# A nanobody at the surface of a Methanohalophilus DNA polymerase

The starting design was a 113-residue nanobody (VHH), modelled against a DNA-directed DNA polymerase from Methanohalophilus. The target sequence may represent only one domain of the enzyme.

Target: MPVLDNLADDVIKKTIKRGVSFRQVTLIVITSDFKTQTRNHTLQRAVAEKEILRSNLDKLLTTFLEENKLAIRRIGVRVAGLQEVSSQTTLASYF

Starting nanobody: QVQLQESGGGLVQPGGSLRLSCAASGTTFSYYGMGWYRQAPGKERELVASIYSNGRIKYAESVEGRFTISRDNVKNTLYLQMNSLKPEDTAMYYCRDLMTGSWGQGTQVTVSS

Modelled complex:
């Protein structure tokens, strides 16, 4: 799980730097067969908090592992439903 | 209608102790993250303590060594044991579900002689 902590830290640093919050959390998984799978969760409102991001990633990963038997080769994290402090249009972001 | 309910606040002398509780009304407690936050007059809400699925616990620097977060998975209750209370601990204390971001209604803690 250290990789998941590092990914969450990186996402939070970037959202703070951009002055945005997010409403959607996506876990991206590349399995041993090199296929990409995703699991998403949408929050009731946009946040920019590591604690909420990390808790959602834990659930998404746990759910993924219960559903899938293939080994995991790579994990990624994406957030979406971005809002700026100035109430601008929501933007997507990638890491 | 009530999803998270805090209790156990009150008026206490400096050096005293209080135990806060947070219960969900008939809903499953979040295994993946729960936290205690506080908001003093004129200040922003701040994280006090959080507990996660693997038993990992985090404390704000100002409360470490004095406060203890715990949970009872049978009762679906989150606790905050607050010892050696100081006037600076005076605040409204909130329970939070860190999966959803949902807040409780809060319980007032006042530390004053």
């Amino acid at each position: 799980m250290p990789v998941l902590d590092n990914l969450a830290d990186d996402v939070i640093k970037k959202t703070i730097k951009r002055g945005v919050s997010f409403r959607q959390v996506t876990l991206i998984v590349i399995t041993s067969d090199f296929k990409t799978q995703t699991r998403n969760h949408t929050l009731q409102r946009a946040v920019a908090e590591k604690e909420i991001l990390r808790s959602n990633l834990d659930k998404l990963l746990t759910t993924f592992l219960e559903e899938n038997k293939l080994a995991i080769r790579r994990i990624g994290v994406r957030v979406a439903g971005l809002q700026e402090v100035s109430s601008q249009t929501t933007l997507a972001s990638y890491f | 209608q009530v999803q998270l309910q805090e209790s156990g606040g009150g008026l206490v002398q400096p050096g005293g102790s209080l135990r806060l509780s947070c219960a969900a009304s008939g809903t499953t407690f979040s295994y993946y993250g729960m936290g205690w936050y506080r908001q003093a007059p004129g200040k922003e809400r701040e994280l006090v303590a959080s507990i996660y699925s693997n038993g990992r616990i985090k404390y704000a620097e100002s409360v470490e060594g004095r406060f203890t977060i715990s949970r009872d998975n049978v009762k679906n209750t989150l606790y905050l044991q607050m010892n050696s209370l100081k006037p600076e601990d005076t605040a409204m204390y909130y329970c939070r579900d860190l999966m959803t971001g949902s807040w409780g209604q809060g319980t007032q803690v006042t530390v004053s002689s």

Residues are numbered sequentially along each chain, without an antibody numbering scheme. Every structure here, and every gain, loss or tie in binding, was a computational estimate rather than a measurement.

The nanobody sat against a target helix that included residues 50 to 65. From CDR1, Y32 made a backbone hydrogen bond to target S55 and leaned on target D58, K59 and T62. From CDR3, L98 rested against target E51, as did framework L47, while M99 lay across target S55, N56 and K59. Salt bridges joined binder R56 to target D5, binder K58 to target E51, and binder R96 to target E49. Binder R56 and R96 also sat near like charges, target R54 and R45 respectively.

Each variant was made from, and compared with, the best design so far, called the parent sequence.

## CDR3 and CDR1 along the helix

The first edit was G101→P, at a CDR3 glycine that only grazed target I52. The binder bearing it was predicted to stick to the target far worse than the parent sequence, and the edit was dropped. No reliable pose emerged. Proline restricts the backbone and removes an amide hydrogen, which this part of the loop may not have tolerated.

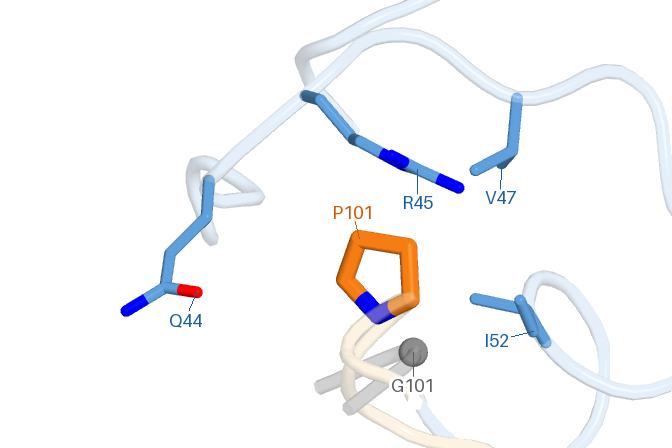
G101→P laid onto the parent's pose near target Q44, R45, V47 and I52, with the old side chain gray, the new one orange and target residues blue. Here and below, any dashes link polar atoms that lie close in one sampled model; the text follows the consensus of the predictions, so the two can differ.

M99→L changed the CDR3 methionine that lay across target S55, N56 and K59 and made a backbone hydrogen bond to N56. The model estimated that this boosted binding, so the variant became the parent sequence. Leucine kept the hydrogen bond and the packing with N56 and K59. Next door, binder L98 gained contact with target I52, although binder K58 came near the like charge of target K50. A less flexible hydrophobic side chain may have seated the loop better.

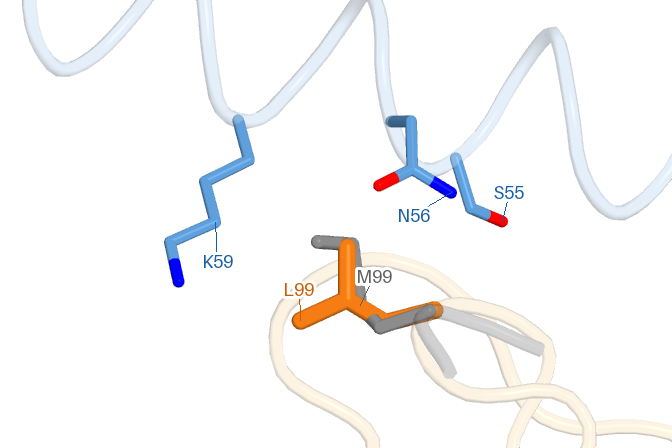
M99→L beside target S55, N56 and K59.

Y32→D replaced the CDR1 tyrosine that bonded through the backbone to target S55 and rested on target D58 and K59. The prediction was a worse binder, and tyrosine stayed. Aspartate only brushed S55 and K59, and new packing of binder Y52 against target R54 and S55 did not compensate. The edit probably gave up useful surface while bringing a negative charge near target D58.

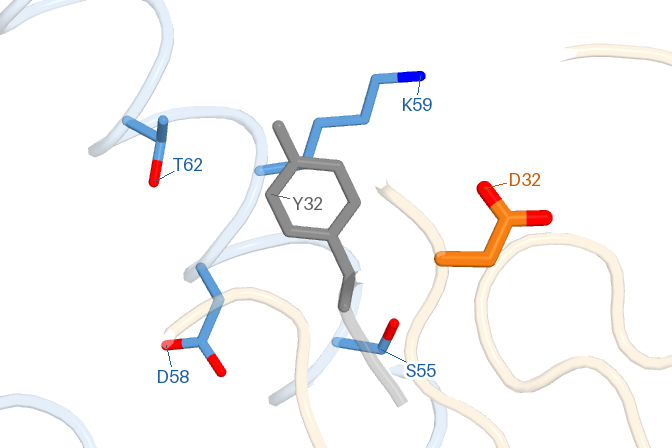
Y32→D with target S55, D58, K59 and T62.

G101→S returned to the glycine at the edge of target I52. Its computed effect was strongly unfavorable for binding, and it was discarded. The variant could not be placed with confidence. A small polar hydroxyl may have been a poor neighbor for nonpolar target V47 and I52, though the contacts did not explain so large a loss.

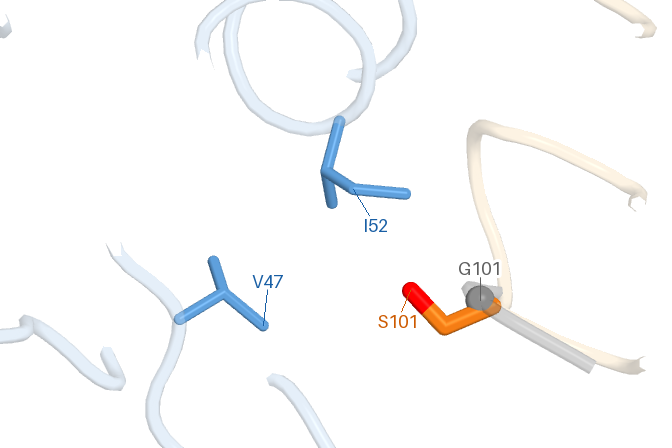
G101→S laid onto the parent's pose near target V47 and I52.

L98→V shortened the CDR3 leucine that lay against target E51 and I52. This binder was expected to hold the target less well than the parent sequence, which kept its leucine. The nanobody adopted a different pose, with V98 against target L65. Valine is shorter and branches closer to the backbone, so it may have been unable to maintain the original contact.

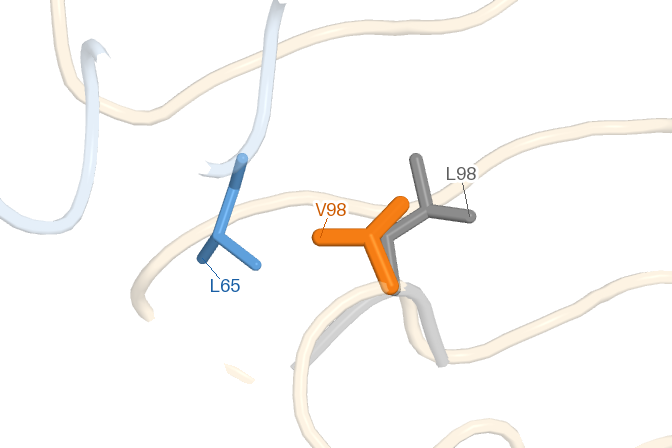
L98→V near target L65, with the parent laid onto the variant's pose.

## CDR2 and its neighbors on the charged surface

One variant combined Y52→N and R56→L in CDR2 with R96→L in CDR3. Binder Y52 had lightly touched target E51 and D58. Binder R56 had paired with target D5 while lying near target R54, and binder R96 had paired with target E49. The model estimated that the set greatly diminished binding, and none of it was kept. There was no dependable pose. Losing the salt bridges was a plausible cause, but no edit could be blamed individually.

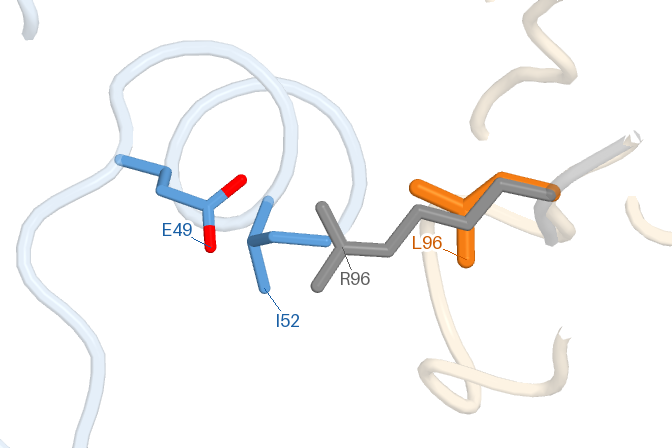
R96→L laid onto the parent's pose near target E49 and I52.

Y52→F, L98→R and L99→M also came together. They altered the tyrosine skimming target E51 and D58, the leucine against target E51 and I52, and the leucine against target N56 and K59. The forecast was a much worse binder, so the parent sequence stood. No convincing complex formed. Methionine at 99 had supported a pose in the starting design, which cast more suspicion on the charged arginine beside target I52 or the lost tyrosine hydroxyl, without separating them.

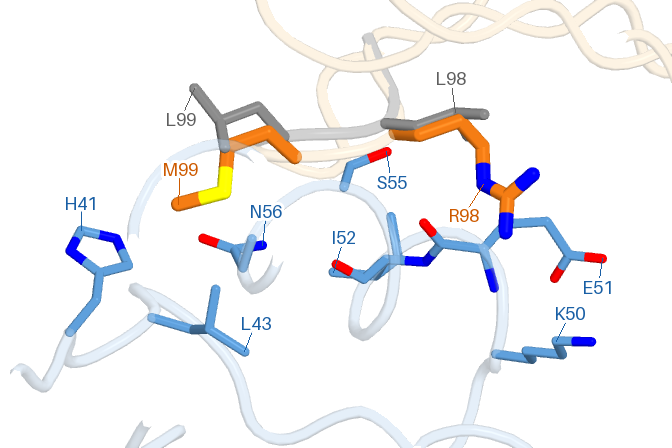
L99→M and L98→R laid onto the parent's pose, with target H41, L43, E51, I52, S55 and N56 among the residues drawn.

L99→G removed the side chain resting on target N56 and K59, at the position that also made a backbone bond to N56. The estimated effect was unfavorable for binding, and leucine was retained. Glycine made only glancing contact with target H41, L43, S55 and N56. Binder Y32 left target D58 for target H41 and N56, hydrogen bonding to H41, and binder L98 lost its packing with target E51. Bulk at 99 apparently helped hold the surrounding contacts in place.

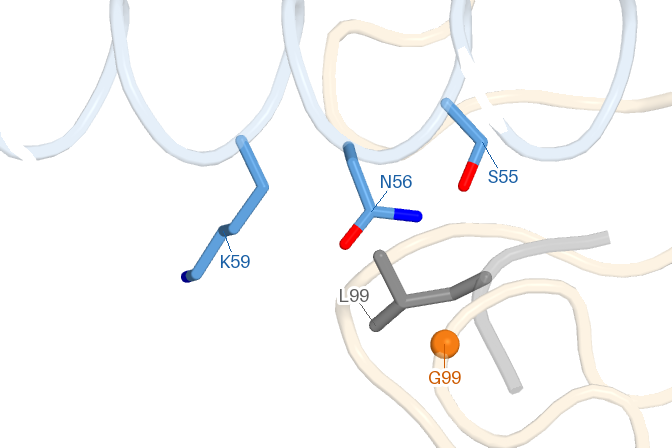
L99→G beside target S55, N56 and K59.

The next variant carried N54→Y and I57→T in CDR2, plus L98→H in CDR3. Binder N54 had just reached target M1 and R54, binder I57 had no lasting target contact, and binder L98 lay against target E51 and I52. This binder was predicted to stick better than the parent sequence, and all three edits were carried forward.

The new Y54 rested on target M1, T57 remained off the target, and H98 preserved the packing with E51 and I52. Binder Y52 gained a hydrogen bond to target E51, while binder R96 lay near the like charge of target R45. Added aromatic surface could have helped, as could a polar ring at the partly charged site around E51, but the credit belonged to the set.

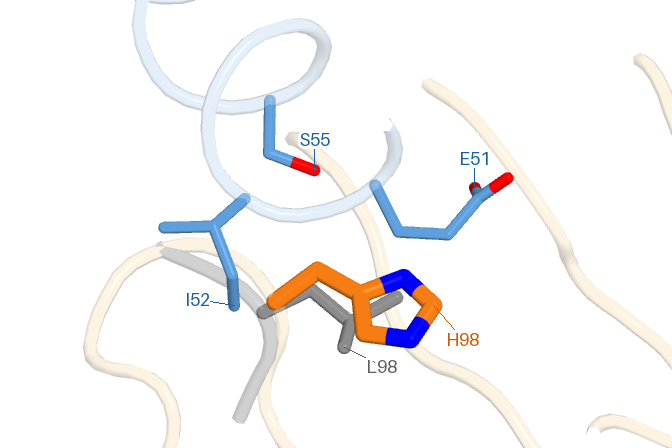
L98→H with target E51, I52 and S55.

Y32→I, R56→G and R96→T changed the tyrosine contacting target S55, D58, K59 and T62, along with the arginines paired with target D5 and E49. By the model's estimate, binding fell sharply, and the set was dropped. No trustworthy pose was found. The earlier variant lacking both arginines had fared similarly, suggesting that at least one mattered, although each variant carried another edit as well.

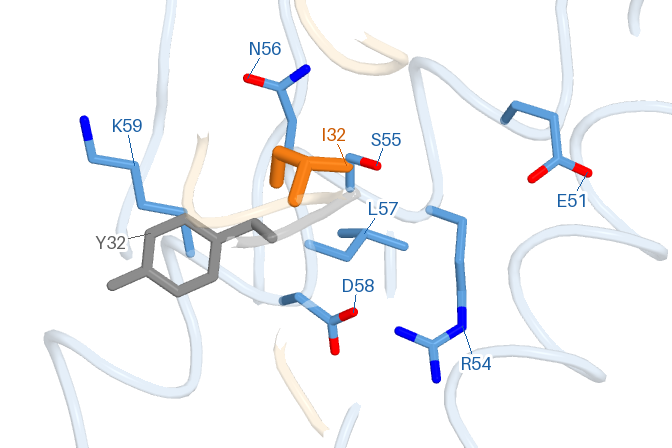
Y32→I laid onto the parent's pose, with target S55, D58 and K59 among the residues drawn.

G33→Q in CDR1 was combined with S50→N and Y54→L in CDR2. Binder G33 had grazed target S55, binder S50 had hydrogen bonded to target E51, and binder Y54 had rested on target M1. The computed result was a far poorer binder, leaving the parent sequence unchanged. The variant had no well-defined placement. Larger side chains at 33 and 50 may have crowded the helix, but their effects could not be separated from the loss of the ring at 54.

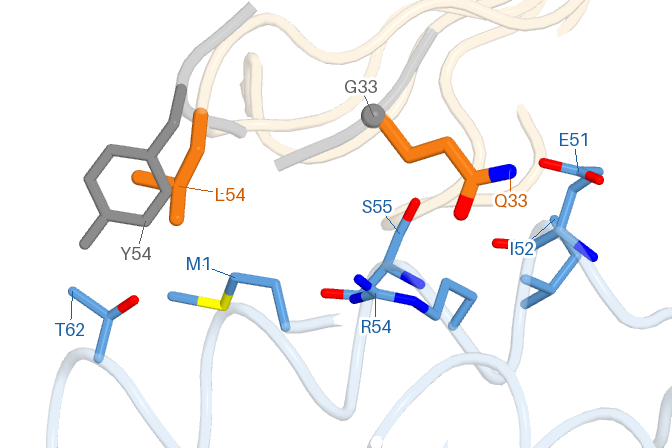
Y54→L and G33→Q laid onto the parent's pose near target M1, E51, I52, R54, S55 and T62.

S50→L, Y54→F and R96→G altered the serine bonded to target E51, the tyrosine against target M1, and the arginine paired with target E49 near target R45. The predicted effect was highly unfavorable, and these edits were not adopted. Again the pose was unresolved. Phenylalanine preserved the ring, so the removal of polar partners for the target glutamates seemed the likelier cause.

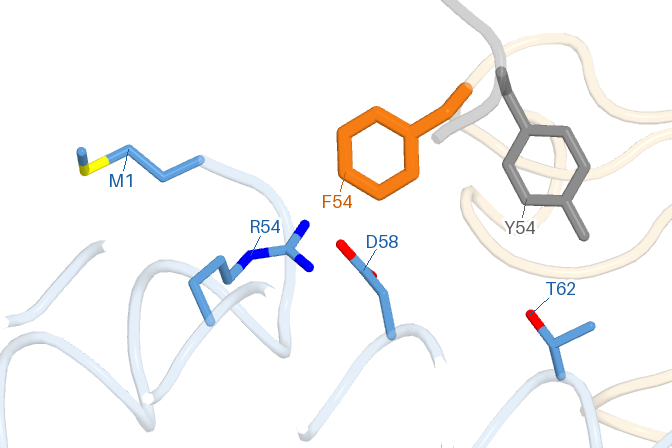
Y54→F laid onto the parent's pose near target M1, R54, D58 and T62.

## The helix and the loop and strand beside it

G101→L replaced the CDR3 glycine, which by then faintly touched target R45 and I52. The binder bearing it was modelled as sticking better than the parent sequence and took its place. Leucine nestled against target L43, R45, V47 and I52. Binder Y52 gained packing with target S55, and binder S53 formed hydrogen bonds to target D58, through the backbone, and to T62. Binder Y32 lost contact with target D58, and binder L99 lost its backbone bond to target N56.

Glycine was therefore not essential here. Leucine probably reached a largely hydrophobic patch that serine was too short and polar to fill, and did so without proline's backbone constraint.

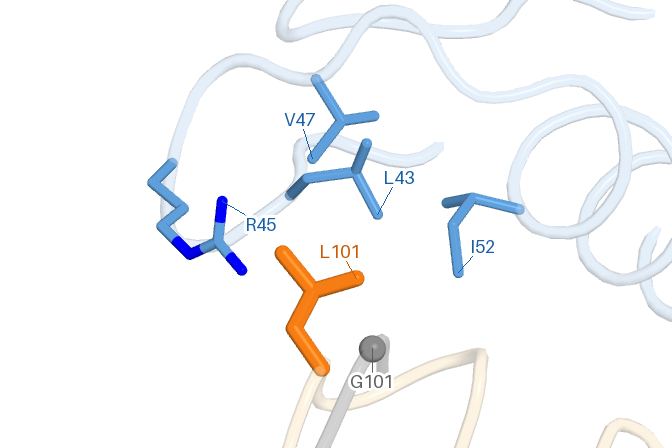
G101→L among target L43, R45, V47 and I52.

Y32→Q revisited the CDR1 tyrosine, now resting only on target K59. The model estimated that binding was about unchanged, and the parent sequence was kept. Glutamine made no persistent target contact. The tyrosine seemed to contribute little in this parent. The earlier aspartate had both added a charge and replaced a better-connected tyrosine, which could explain the difference.

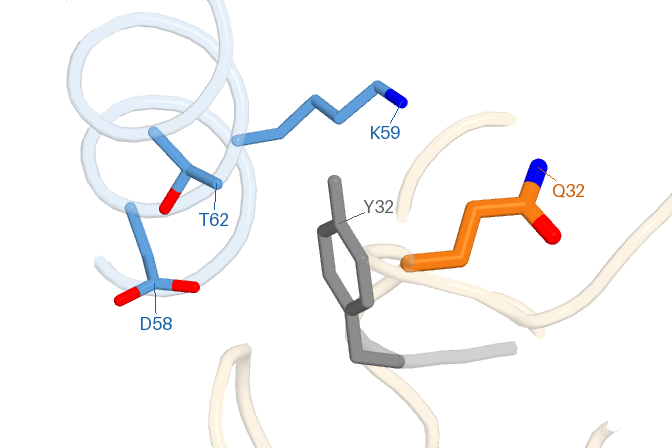
Y32→Q with target D58, K59 and T62.

S50→G removed the CDR2 hydroxyl that hydrogen bonded to target E51. The prediction was a much weaker binder, so serine stayed. The model found no secure pose. As a lone edit, this showed the position's sensitivity more directly than the combinations containing asparagine or leucine. A short hydrogen bond donor appeared to suit E51, though glycine may also have loosened the local backbone.

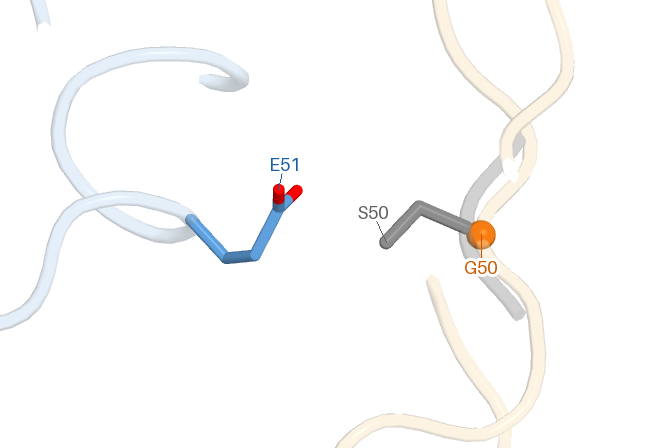
S50→G laid onto the parent's pose beside target E51.

L99→W enlarged the CDR3 residue lying against target N56 and K59. The computed effect was favorable for binding, and the variant became the parent sequence. Tryptophan kept those contacts, extended to target H41 and L60, and made a backbone hydrogen bond to H41. Its broad ring probably bridged the helix and the neighboring strand, in keeping with the predicted loss when glycine emptied this position.

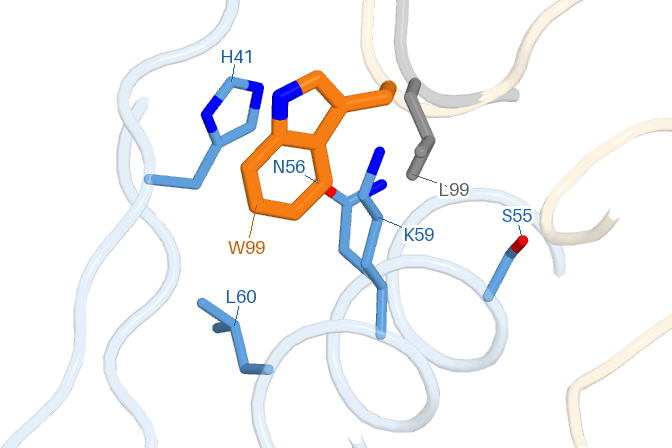
L99→W with target H41, S55, N56, K59 and L60.

G33→Y put a ring on the CDR1 glycine that skimmed target S55. This binder was predicted to stick far worse than the parent sequence, and the edit was discarded. No credible pose was obtained. Together with the variant containing glutamine here, this suggested little room for a large side chain so close to the helix.

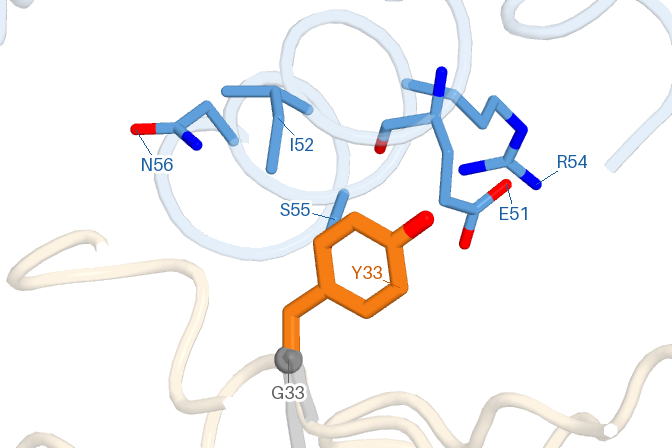
G33→Y laid onto the parent's pose near target E51, I52, R54, S55 and N56.

## The whole interface

The best design carried N54→Y, I57→T, L98→H, M99→W (by way of leucine) and G101→L. It was predicted to bind far better than the starting design, with a confidently modelled interface.

Final nanobody: QVQLQESGGGLVQPGGSLRLSCAASGTTFSYYGMGWYRQAPGKERELVASIYSYGRTKYAESVEGRFTISRDNVKNTLYLQMNSLKPEDTAMYYCRDHWTLSWGQGTQVTVSS

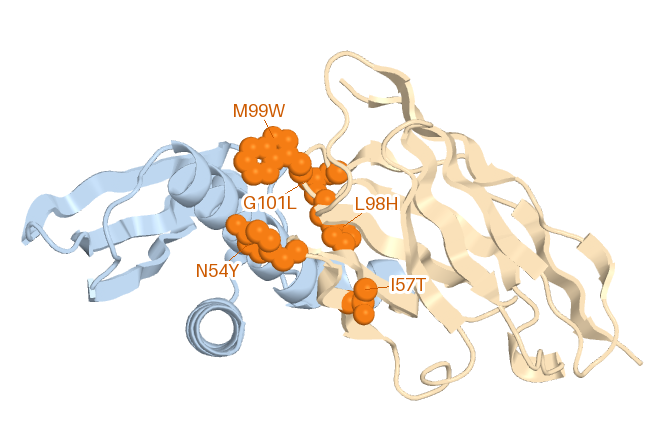
The final complex, with the target pale blue, the binder pale orange and side chains that differ from the start shown as orange spheres.

The predictions favored large hydrophobic side chains at two CDR3 positions: leucine at 101 against target L43, R45, V47 and I52, and tryptophan at 99 against target H41, N56, K59 and L60. At 98, leucine or histidine covered target E51 and I52, and histidine also hydrogen bonded to target S55 and N56 in the final model.

Around these, the models favored polar partners for the target's acidic residues. Binder S50 and Y52 hydrogen bonded to target E51, and binder S53 to target D58 and T62, with binder Y54 now resting on T62. Binder R96 paired with target E49, and binder R56 ended up paired with target D58. Of these positions, only 50 was edited alone, so the case for the others was less direct.

The predictions argued against bulk at binder position 33, proline or serine at 101, shorter replacements such as valine at 98 or glycine at 99, and aspartate at 32, although glutamine was tolerated there. They favored keeping the serine at 50 and, more tentatively, the arginines at 56 and 96.